# Shaping a nanobody against an Hsp20 protein

The target is an Hsp20/alpha crystallin family protein, one of the small heat shock proteins, from a Chloroflexota bacterium. The site lies mainly on β-strands, with a short helix and loops at its margins, and mixes hydrophobic and charged side chains. The binder is a 122-residue nanobody.

Target sequence: MQILIWRRSQLPRGSFEEEHVGLDVAWEPDMDVFELPDEFLLMLCLPGVRAEALEMALVGRTLVVSGERNLSIPEGAVAHLIESNTGRFERRIRLPANVDAGSLRTEMVDGQLNVNLRKQSPARTVRVSVQAGS

Starting nanobody: QVQLVETGGGLVQAGGSLRLSCAASGNDFRLYDMGWYRQAPGKQRELVAAIGRYGWIIYADSVQGRFTISRDNAKNAVYLQMNSLTPEDTAVYFCNAQAYSVARGTTLQNYWGQGTQVTVSS

The two are predicted to dock like this:
Amino acid sequence: MQILIWRRSQLPRGSFEEEHVGLDVAWEPDMDVFELPDEFLLMLCLPGVRAEALEMALVGRTLVVSGERNLSIPEGAVAHLIESNTGRFERRIRLPANVDAGSLRTEMVDGQLNVNLRKQSPARTVRVSVQAGS
Amino acid sequence: QVQLVETGGGLVQAGGSLRLSCAASGNDFRLYDMGWYRQAPGKQRELVAAIGRYGWIIYADSVQGRFTISRDNAKNAVYLQMNSLTPEDTAVYFCNAQAYSVARGTTLQNYWGQGTQVTVSS
């Protein structure tokens, strides 16, 4: 079994698309995107970031995740090497048109932000089915 | 609850400028990401510009370089400076406020103003 791996520059057109971040962004978190039968799952790697420090917005079809990661530097320490990303971060991703934006859910687990979004029901037949449940 | 009121629309000549204002009342303005959307007759509402509570900014490709969004948290206001207007910018412009808390995982909150008409004559 071969696992398909998409890099940022290799995302299929018309599904999820990367968007440019603002000029004052210090780093962009890595993100994996998974498709399940009824939903999409986005996983952002945000170690050391508390959920209270995160901002999330849905602008048009663009999901924006932003915040700031500050290192906890021990009192009295002298830094000799800092390779971790710090400062303002931002990730933008364009959602597919078949996403139910109202279904947005989030959970922060072990330094990973999980974002779930349900797929819309077959959108163009919704008018026929709306009257059946009353 | 947030109420949004847009002002500054009107009729303007092609190549001209307008500045839209959106005044917010109700809950604390600083908690919201703000945006401007527009809807031309027969078209879907589309993003024009948005500005986050902590400073990120997004513009639609069609307005990049011509429009500038800004916010003033002290005045509970968001602005859209529109320069080099063309007839294709003719639309009703709506102010939007969004809030979502990752920590709480709550429902995305979305508030809309009533809109202000912008008409650009050739």
């Amino acid at each position: 079994m071969q696992i398909l791996i998409w890099r940022r520059s290799q995302l299929p057109r018309g599904s999820f698309e990367e968007e440019h971040v603002g000029l004052d962004v210090a780093w962009e978190p890595d993100m994996d995107v998974f498709e399940l039968p009824d939903e999409f799952l986005l996983m952002l790697c945000l170690p050391g970031v508390r959920a209270e420090a995160l901002e999330m917005a849905l602008v048009g079809r663009t999901l924006v995740v932003s915040g700031e990661r500050n290192l906890s530097i021990p009192e009295g320490a002298v830094a000799h090497l800092i390779e971790s990303n710090t400062g303002r971060f931002e990730r933008r991703i364009r959602l597919p048109a078949n996403v139910d934006a109202g279904s947005l859910r989030t959970e922060m687990v072990d330094g990973q932000l999980n974002v779930n979004l349900r797929k819309q029901s077959p959108a163009r037949t919704v008018r026929v089915s709306v009257q059946a449940g009353s | 609850q947030v109420q949004l009121v847009e002002t500054g629309g009107g009729l303007v000549q092609a190549g001209g400028s307008l500045r839209l204002s959106c005044a917010a009342s109700g809950n604390d303005f600083r908690l919201y990401d703000m945006g401007w959307y527009r809807q031309a007759p027969g078209k879907q509402r589309e993003l024009v510009a948005a500005i986050g509570r902590y400073g990120w900014i997004i513009y639609a490709d069609s307005v990049q370089g011509r429009f500038t969004i800004s916010r003033d948290n002290a005045k509970n206001a968001v602005y859209l400076q529109m320069n080099s207007l063309t007839p294709e910018d003719t639309a009703v412009y709506f102010c939007n406020a969004q809030a979502y808390s990752v920590a709480r995982g709550t429902t995305l909150q979305n508030y809309w103003g009533q809109g202000t008409q912008v008409t650009v004559s050739s």

All structures and binding effects described here are predicted by computation rather than measured at the bench. Residues are numbered sequentially along each chain, without an antibody numbering scheme.

The nanobody's CDR2 loop lies over target E55, A57 and V59 and reaches target R92. Its CDR3 loop runs from target A51 to L58 and also meets target L104 and T106. Every replacement is made in the nanobody, and each design is built on and compared with the current lead, initially the starting sequence.

## 1. G52→S + Y100→R + L108→F

This design, altered in CDR2 and CDR3, has far lower predicted affinity. In the current lead, G52 grazes target E55 and L108 rests on target L58. Y100 packs against target M56, L104 and T106 and hydrogen-bonds to that threonine. A charged arginine plausibly suits this largely hydrophobic patch poorly, but the variant has no reliable pose, and any of the replacements could be responsible.

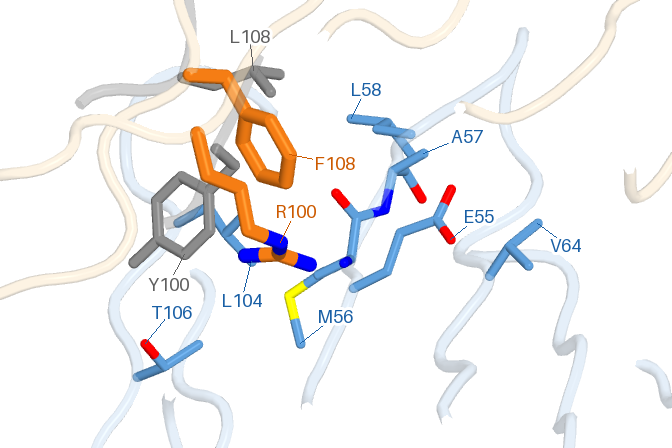
Y100→R + L108→F, overlaid on the earlier pose near target M56, L58, L104 and T106, with old side chains gray, new ones orange and target residues blue. These views use one predicted model apiece and draw its polar contacts as dashes; some don't hold up in repeat predictions, and the text doesn't count them.

## 2. D33→H + G52→H + W56→K

These replacements in CDR1 and CDR2 are predicted to be very damaging. D33 lies on target A57, near the like charge of target E55. W56 hydrogen-bonds to that glutamate and covers target A57, V59 and V64. Lysine offers a complementary charge but lacks the broad indole ring, and histidine adds bulk at position 52. Either could matter, though the complex is too uncertain to say.

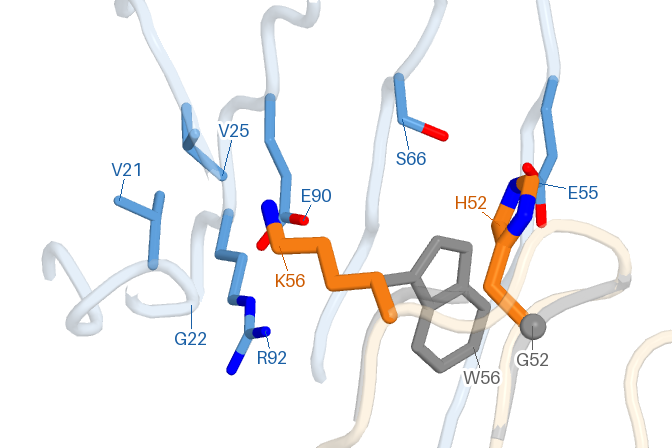
W56→K + G52→H, overlaid on the earlier pose near target E55, S66, E90 and R92.

## 3. D33→E + Q98→S + V102→A

With one CDR1 side chain lengthened and two in CDR3 shortened, the modelled interaction gets much weaker. Glutamate keeps the negative charge at position 33. Serine may be too short to reproduce the hydrogen bond from Q98 to the backbone of target L58, and alanine offers less surface than V102 to target A51, L54 and M56. No dependable pose emerges to test these ideas.

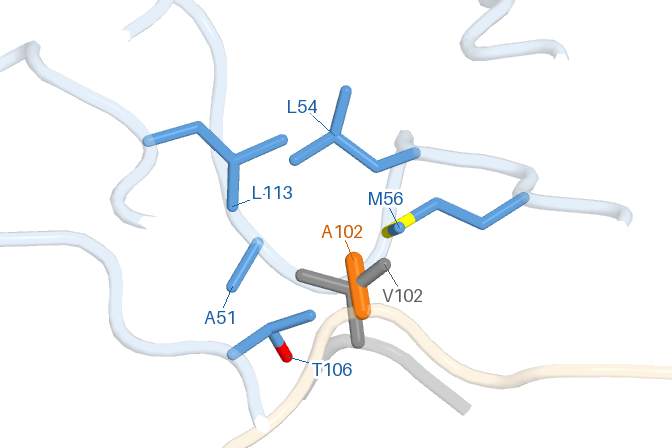
V102→A beside target A51, L54 and M56.

## 4. A50→L + Q98→F + V102→N

This combination is predicted to be highly harmful. Leucine enlarges the CDR2 residue that sits against target V59. In CDR3, phenylalanine cannot make the side-chain hydrogen bond of Q98, and asparagine brings a polar amide to a hydrophobic contact. The nanobody cannot be placed with confidence, so their separate effects remain unknown.

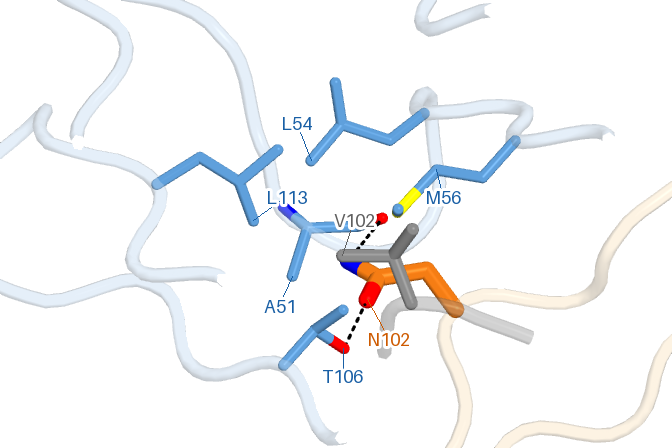
V102→N near target A51, L54, M56 and L113.

## 5. V102→P

Predicted affinity is far lower with this single CDR3 replacement. Valine packs on target A51, L54 and M56, whereas proline only brushes L54. Nearby, binder Y100 loses its hydrogen bond to the backbone of target T106. Proline restricts the backbone and has no amide hydrogen, so it probably disturbs the loop as well as giving up packing.

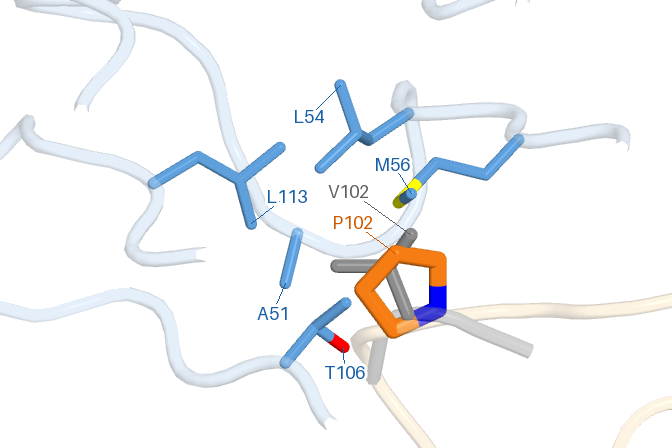
V102→P with target A51, L54, M56 and T106.

## 6. Y54→D + W56→K + V102→T

Removing two CDR2 aromatics and making position 102 more polar is predicted to be severely damaging. Both Y54 and W56 lie against target E55 in the current lead. Aspartate would put a like charge beside it, while threonine would bring a hydroxyl toward target L54. All are plausible liabilities, but the modelled arrangement is too unreliable to separate them.

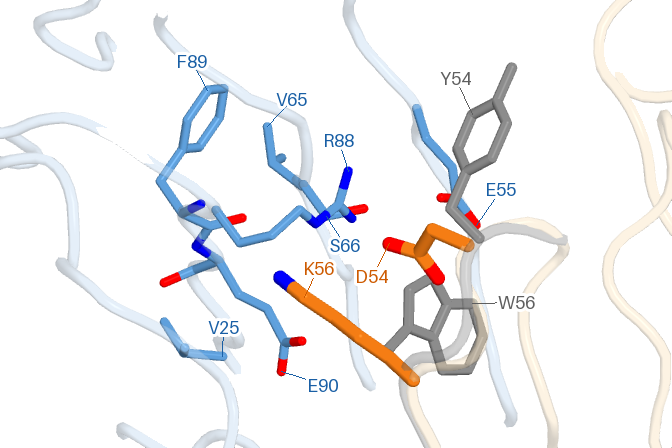
W56→K + Y54→D, overlaid on the earlier pose near target E55, S66, R88 and E90.

## 7. Q98→N + Y100→F + V102→L

The modelled interaction gets much weaker after these conservative CDR3 replacements, and no convincing pose remains. Asparagine shortens the reach toward the backbone of target L58. Phenylalanine lacks the tyrosine hydroxyl available to target T106, and leucine moves the branch point of the side chain facing target L54. Keeping each residue's general character does not guarantee keeping its fit.

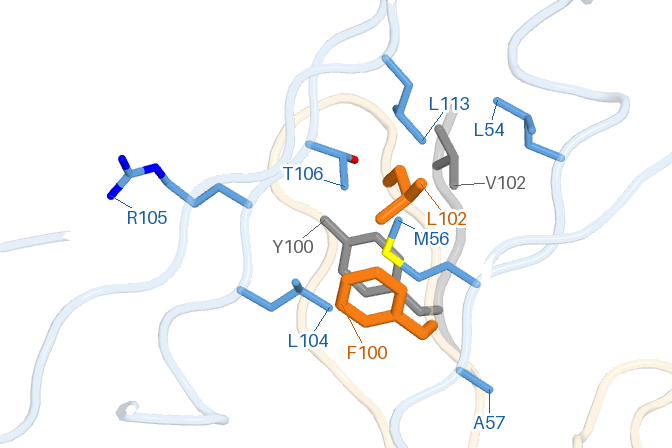
Y100→F + V102→L, overlaid on the earlier pose near target L54, M56, L104 and T106.

## 8. G52→H + R53→I + Q98→N

Here too, predicted affinity is far lower. R53 in CDR2 packs on target E55 and hydrogen-bonds to it through its own backbone. Isoleucine could keep that bond in principle, but it removes a positive charge near the glutamate. With positions 52 and 98 also altered and no trustworthy pose, the cause is unresolved.

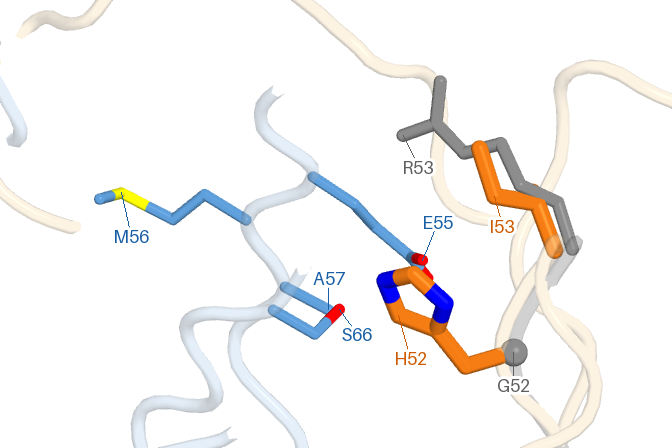
G52→H + R53→I, overlaid on the earlier pose near target E55, M56, A57 and S66.

## 9. A50→Y + L108→E

This pair, in CDR2 and CDR3, is predicted to be harmful. Tyrosine still packs on target V59, but E108 loses the contact that leucine makes with target L58. Binder Q98 gives up its bond to the L58 backbone, and Y100 its bond to the side chain of target T106. New hydrogen bonds, from W56 to target S66 and from Y100 to the backbone of target L104, apparently do not compensate. A carboxylate likely suits target L58 poorly, although the larger residue at 50 may contribute.

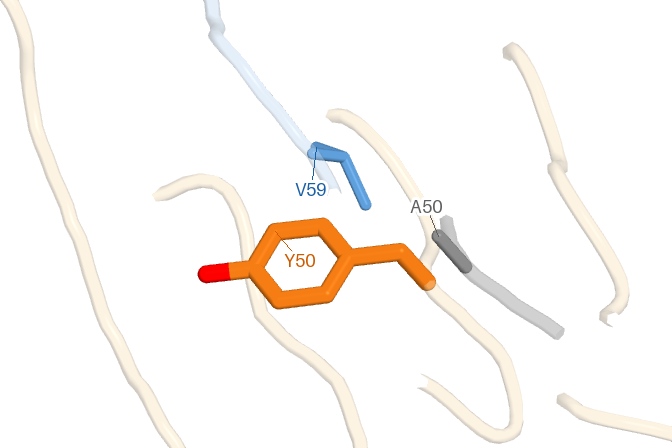
A50→Y against target V59.

## 10. I58→A

Trimming this one CDR2 side chain is predicted to be very harmful. I58 packs on target R92, and the alanine variant has no well-defined pose. Arginine has a hydrocarbon stem that can support nonpolar packing, and target V59 and V64 lie nearby. The result suggests that position 58 needs more bulk than a methyl group.

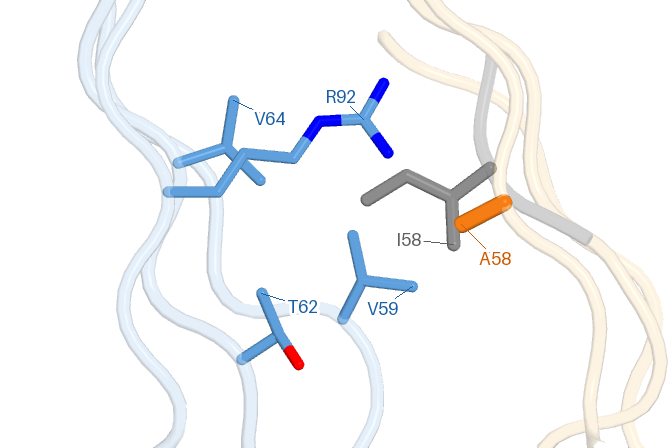
I58→A near target V59, T62, V64 and R92.

## 11. G52→S + I58→L + V102→I

Together, these modest replacements give far lower predicted affinity and an uncertain complex. Serine adds a side chain near target E55, leucine reshapes the contact with target R92, and isoleucine extends the residue facing target L54. A joint result like this cannot show whether each replacement is unfavorable alone.

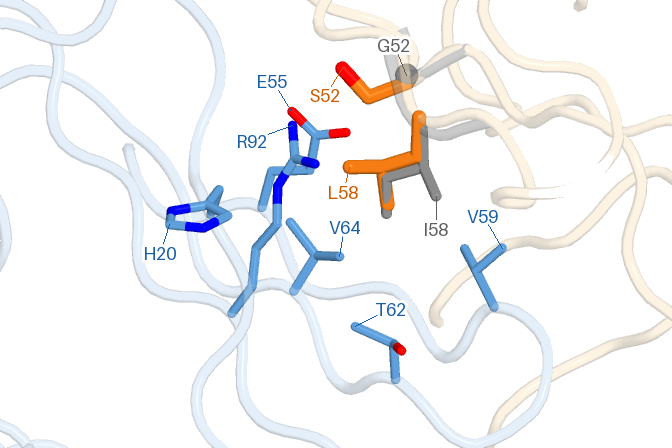
I58→L + G52→S, overlaid on the earlier pose near target E55, V59, V64 and R92.

## 12. S101→N + L108→I

This CDR3 pair is predicted to be helpful, and the design becomes the current lead. Position 101 makes no lasting target contact with either side chain. I108 keeps the packing on target L58 and adds target L104. Its different branching may fit better between these leucines, though an indirect effect of N101 on the loop cannot be excluded.

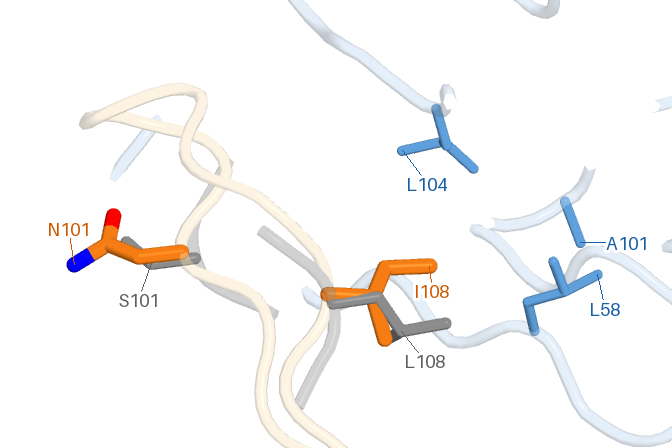
L108→I + S101→N with target L58, A101 and L104.

## 13. G52→D + I58→M

The modelled interaction gets much weaker with these CDR2 replacements, leaving no credible pose. Aspartate introduces bulk and negative charge near target E55. Flexible methionine replaces an isoleucine that now packs on target T62 as well as R92. Serine, histidine and aspartate at 52 all accompany large predicted losses, hinting that glycine is preferred, but none is tested alone.

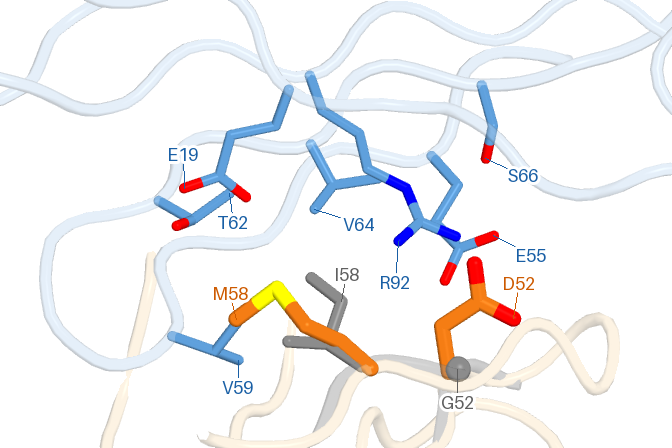
I58→M + G52→D, overlaid on the earlier pose near target E55, T62, V64 and R92.

## 14. D33→A + R104→T + N110→D

Predicted affinity is higher with this set, which is carried forward as the current lead. A33 in CDR1 only lightly touches target E55 and A57, and the like-charge pairing with E55 is gone. CDR3 positions 104 and 110 have no steady target contact before or after.

Elsewhere, binder R53 and Y54 gain hydrogen bonds to the backbones of target E52 and A53, respectively, and Y54 reaches target S66. Framework Y37 loses its bond to the backbone of target G60, I58 leaves target R92, and A103 leaves target A51. Relief of repulsion is a reasonable explanation for the net gain, but D33→A is not isolated.

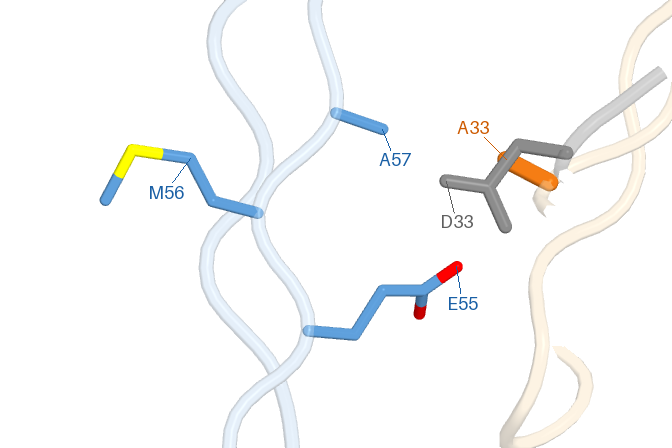
D33→A beside target E55, M56 and A57.

## 15. I57→T

This CDR2 replacement is predicted to be harmless, with no clear benefit, so the current lead stays. Both residues hydrogen-bond to target R92 through their backbone. That bond does not involve their side chains, which probably explains the tolerance.

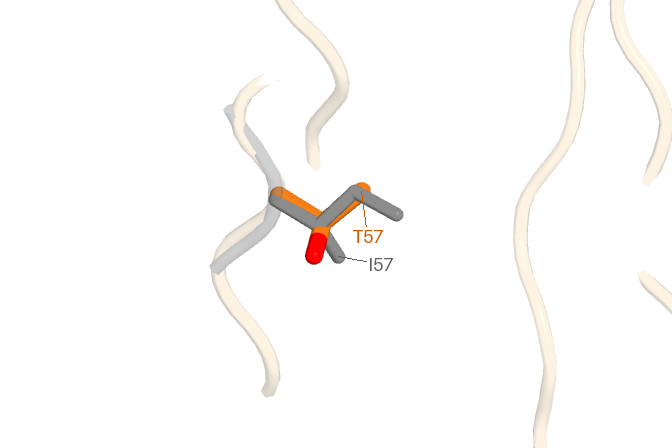
I57→T, with no target residue near enough to be drawn.

## 16. V102→I

On its own, this CDR3 replacement is predicted to be advantageous, and it gives the new current lead. Valine here packs only on target L54, with a hydrogen bond from its backbone to target T106. Isoleucine lacks that bond but packs on target A51, L54, T106 and E107, suggesting that its extra carbon fills the space better.

Binder W56 gains a bond to target S66, and I58 returns to target R92. Y100 shifts from target L104 toward L54 and loses its bond to the target T106 backbone. The same replacement appears in design 11, where its companions or the different background presumably account for the predicted loss.

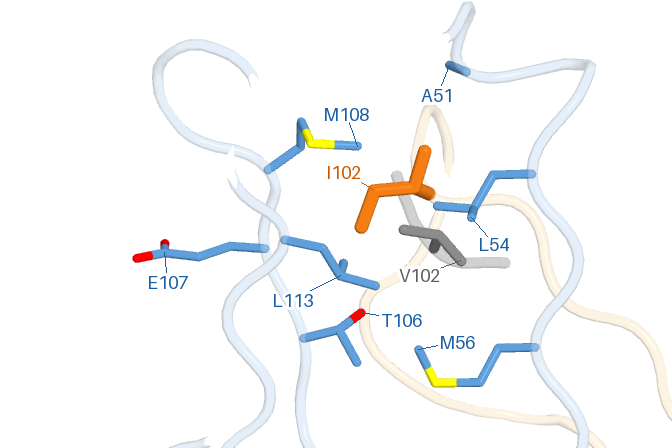
V102→I among target A51, L54, T106 and E107.

## 17. Y54→R

Arginine at this CDR2 position makes the modelled interaction much weaker. Tyrosine hydrogen-bonds to the backbone of target A53 and spreads across target A53, E55, S66, G67 and R88. Arginine makes only glancing contact with E55 and R88. Binder R53 loses its bond to target E52, and W56 loses target S66 and E90.

Binder L47 gains target G60 and Y100 recovers its earlier contacts, but these do not offset the change. A flat ring seems to matter more than a charge complementary to target E55, and target R88 may repel the arginine.

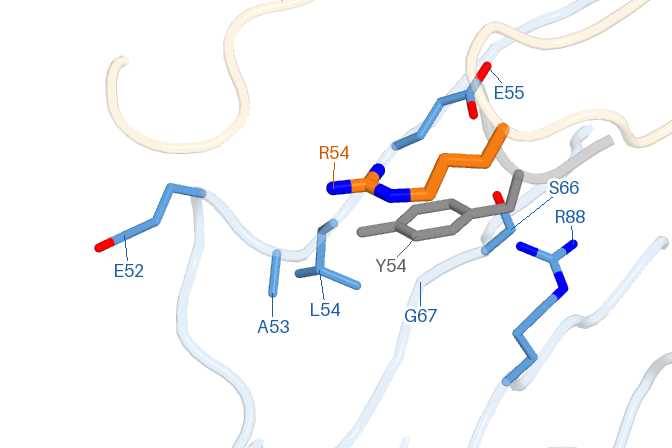
Y54→R near target A53, E55, S66 and R88.

## 18. Y54→W

Tryptophan at the same position is predicted to be tolerated, with affinity about unchanged, and is not adopted. It keeps the tyrosine's packing partners and the bond to the target A53 backbone. It also reaches target E68 and bonds through its backbone to target R88, though these additions bring no evident gain. Either ring appears to suit this surface.

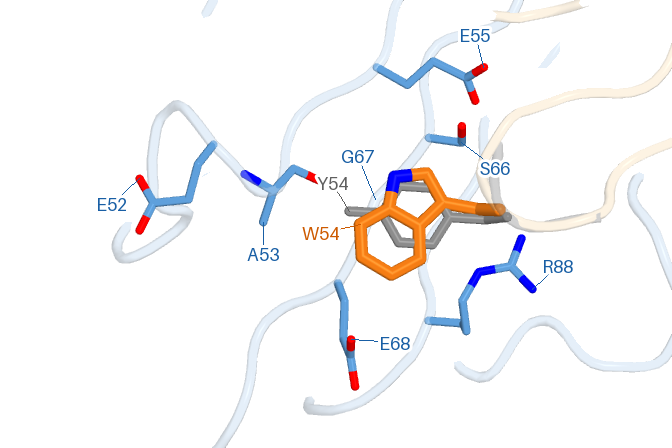
Y54→W against target A53, E55, S66, E68 and R88.

## The resulting design

The best overall is design 16, which carries D33→A + S101→N + V102→I + R104→T + L108→I + N110→D. Its predicted affinity is far higher than that of the starting nanobody, and its interface is modelled with confidence.

Final nanobody: QVQLVETGGGLVQAGGSLRLSCAASGNDFRLYAMGWYRQAPGKQRELVAAIGRYGWIIYADSVQGRFTISRDNAKNAVYLQMNSLTPEDTAVYFCNAQAYNIATGTTIQDYWGQGTQVTVSS

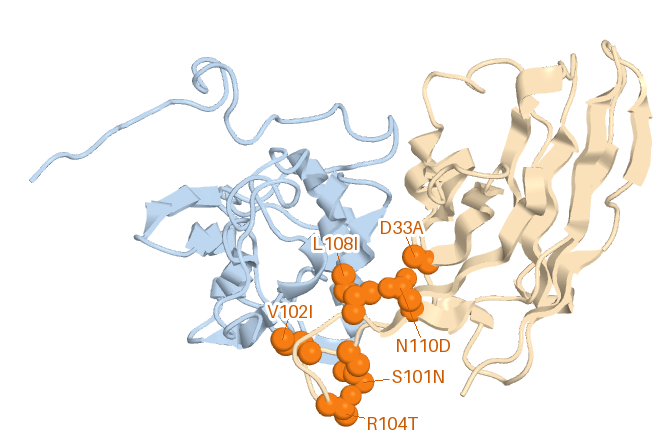
The final complex, with the target pale blue, the nanobody pale orange and side chains that differ from the start as orange spheres.

## What this target wants from a binder

In CDR2, the predictions favor a large hydrogen-bonding aromatic, tyrosine or tryptophan, at 54, over target A53, E55 and S66. They favor isoleucine at 58, against target V59, T62 and R92. W56 bridges the polar and hydrophobic parts of the site and R53 bonds to target E52 and E55, although neither is tested alone. Position 57 works through its backbone and accepts threonine.

In CDR3, the predictions favor branched hydrophobic side chains: isoleucine at 102 against target A51 and L54 and, less certainly, at 108 against target L58 and L104. Q98 and Y100 supply hydrogen bonds to the target L58 backbone and to target T106, and every design that replaces them fares worse, always alongside other changes.

The clearest things to avoid are proline at 102, alanine at 58 and arginine at 54. Combined replacements also argue, more tentatively, against any side chain at 52, added bulk at 50, a carboxylate at 108 and negative charge near target E55, including at position 33.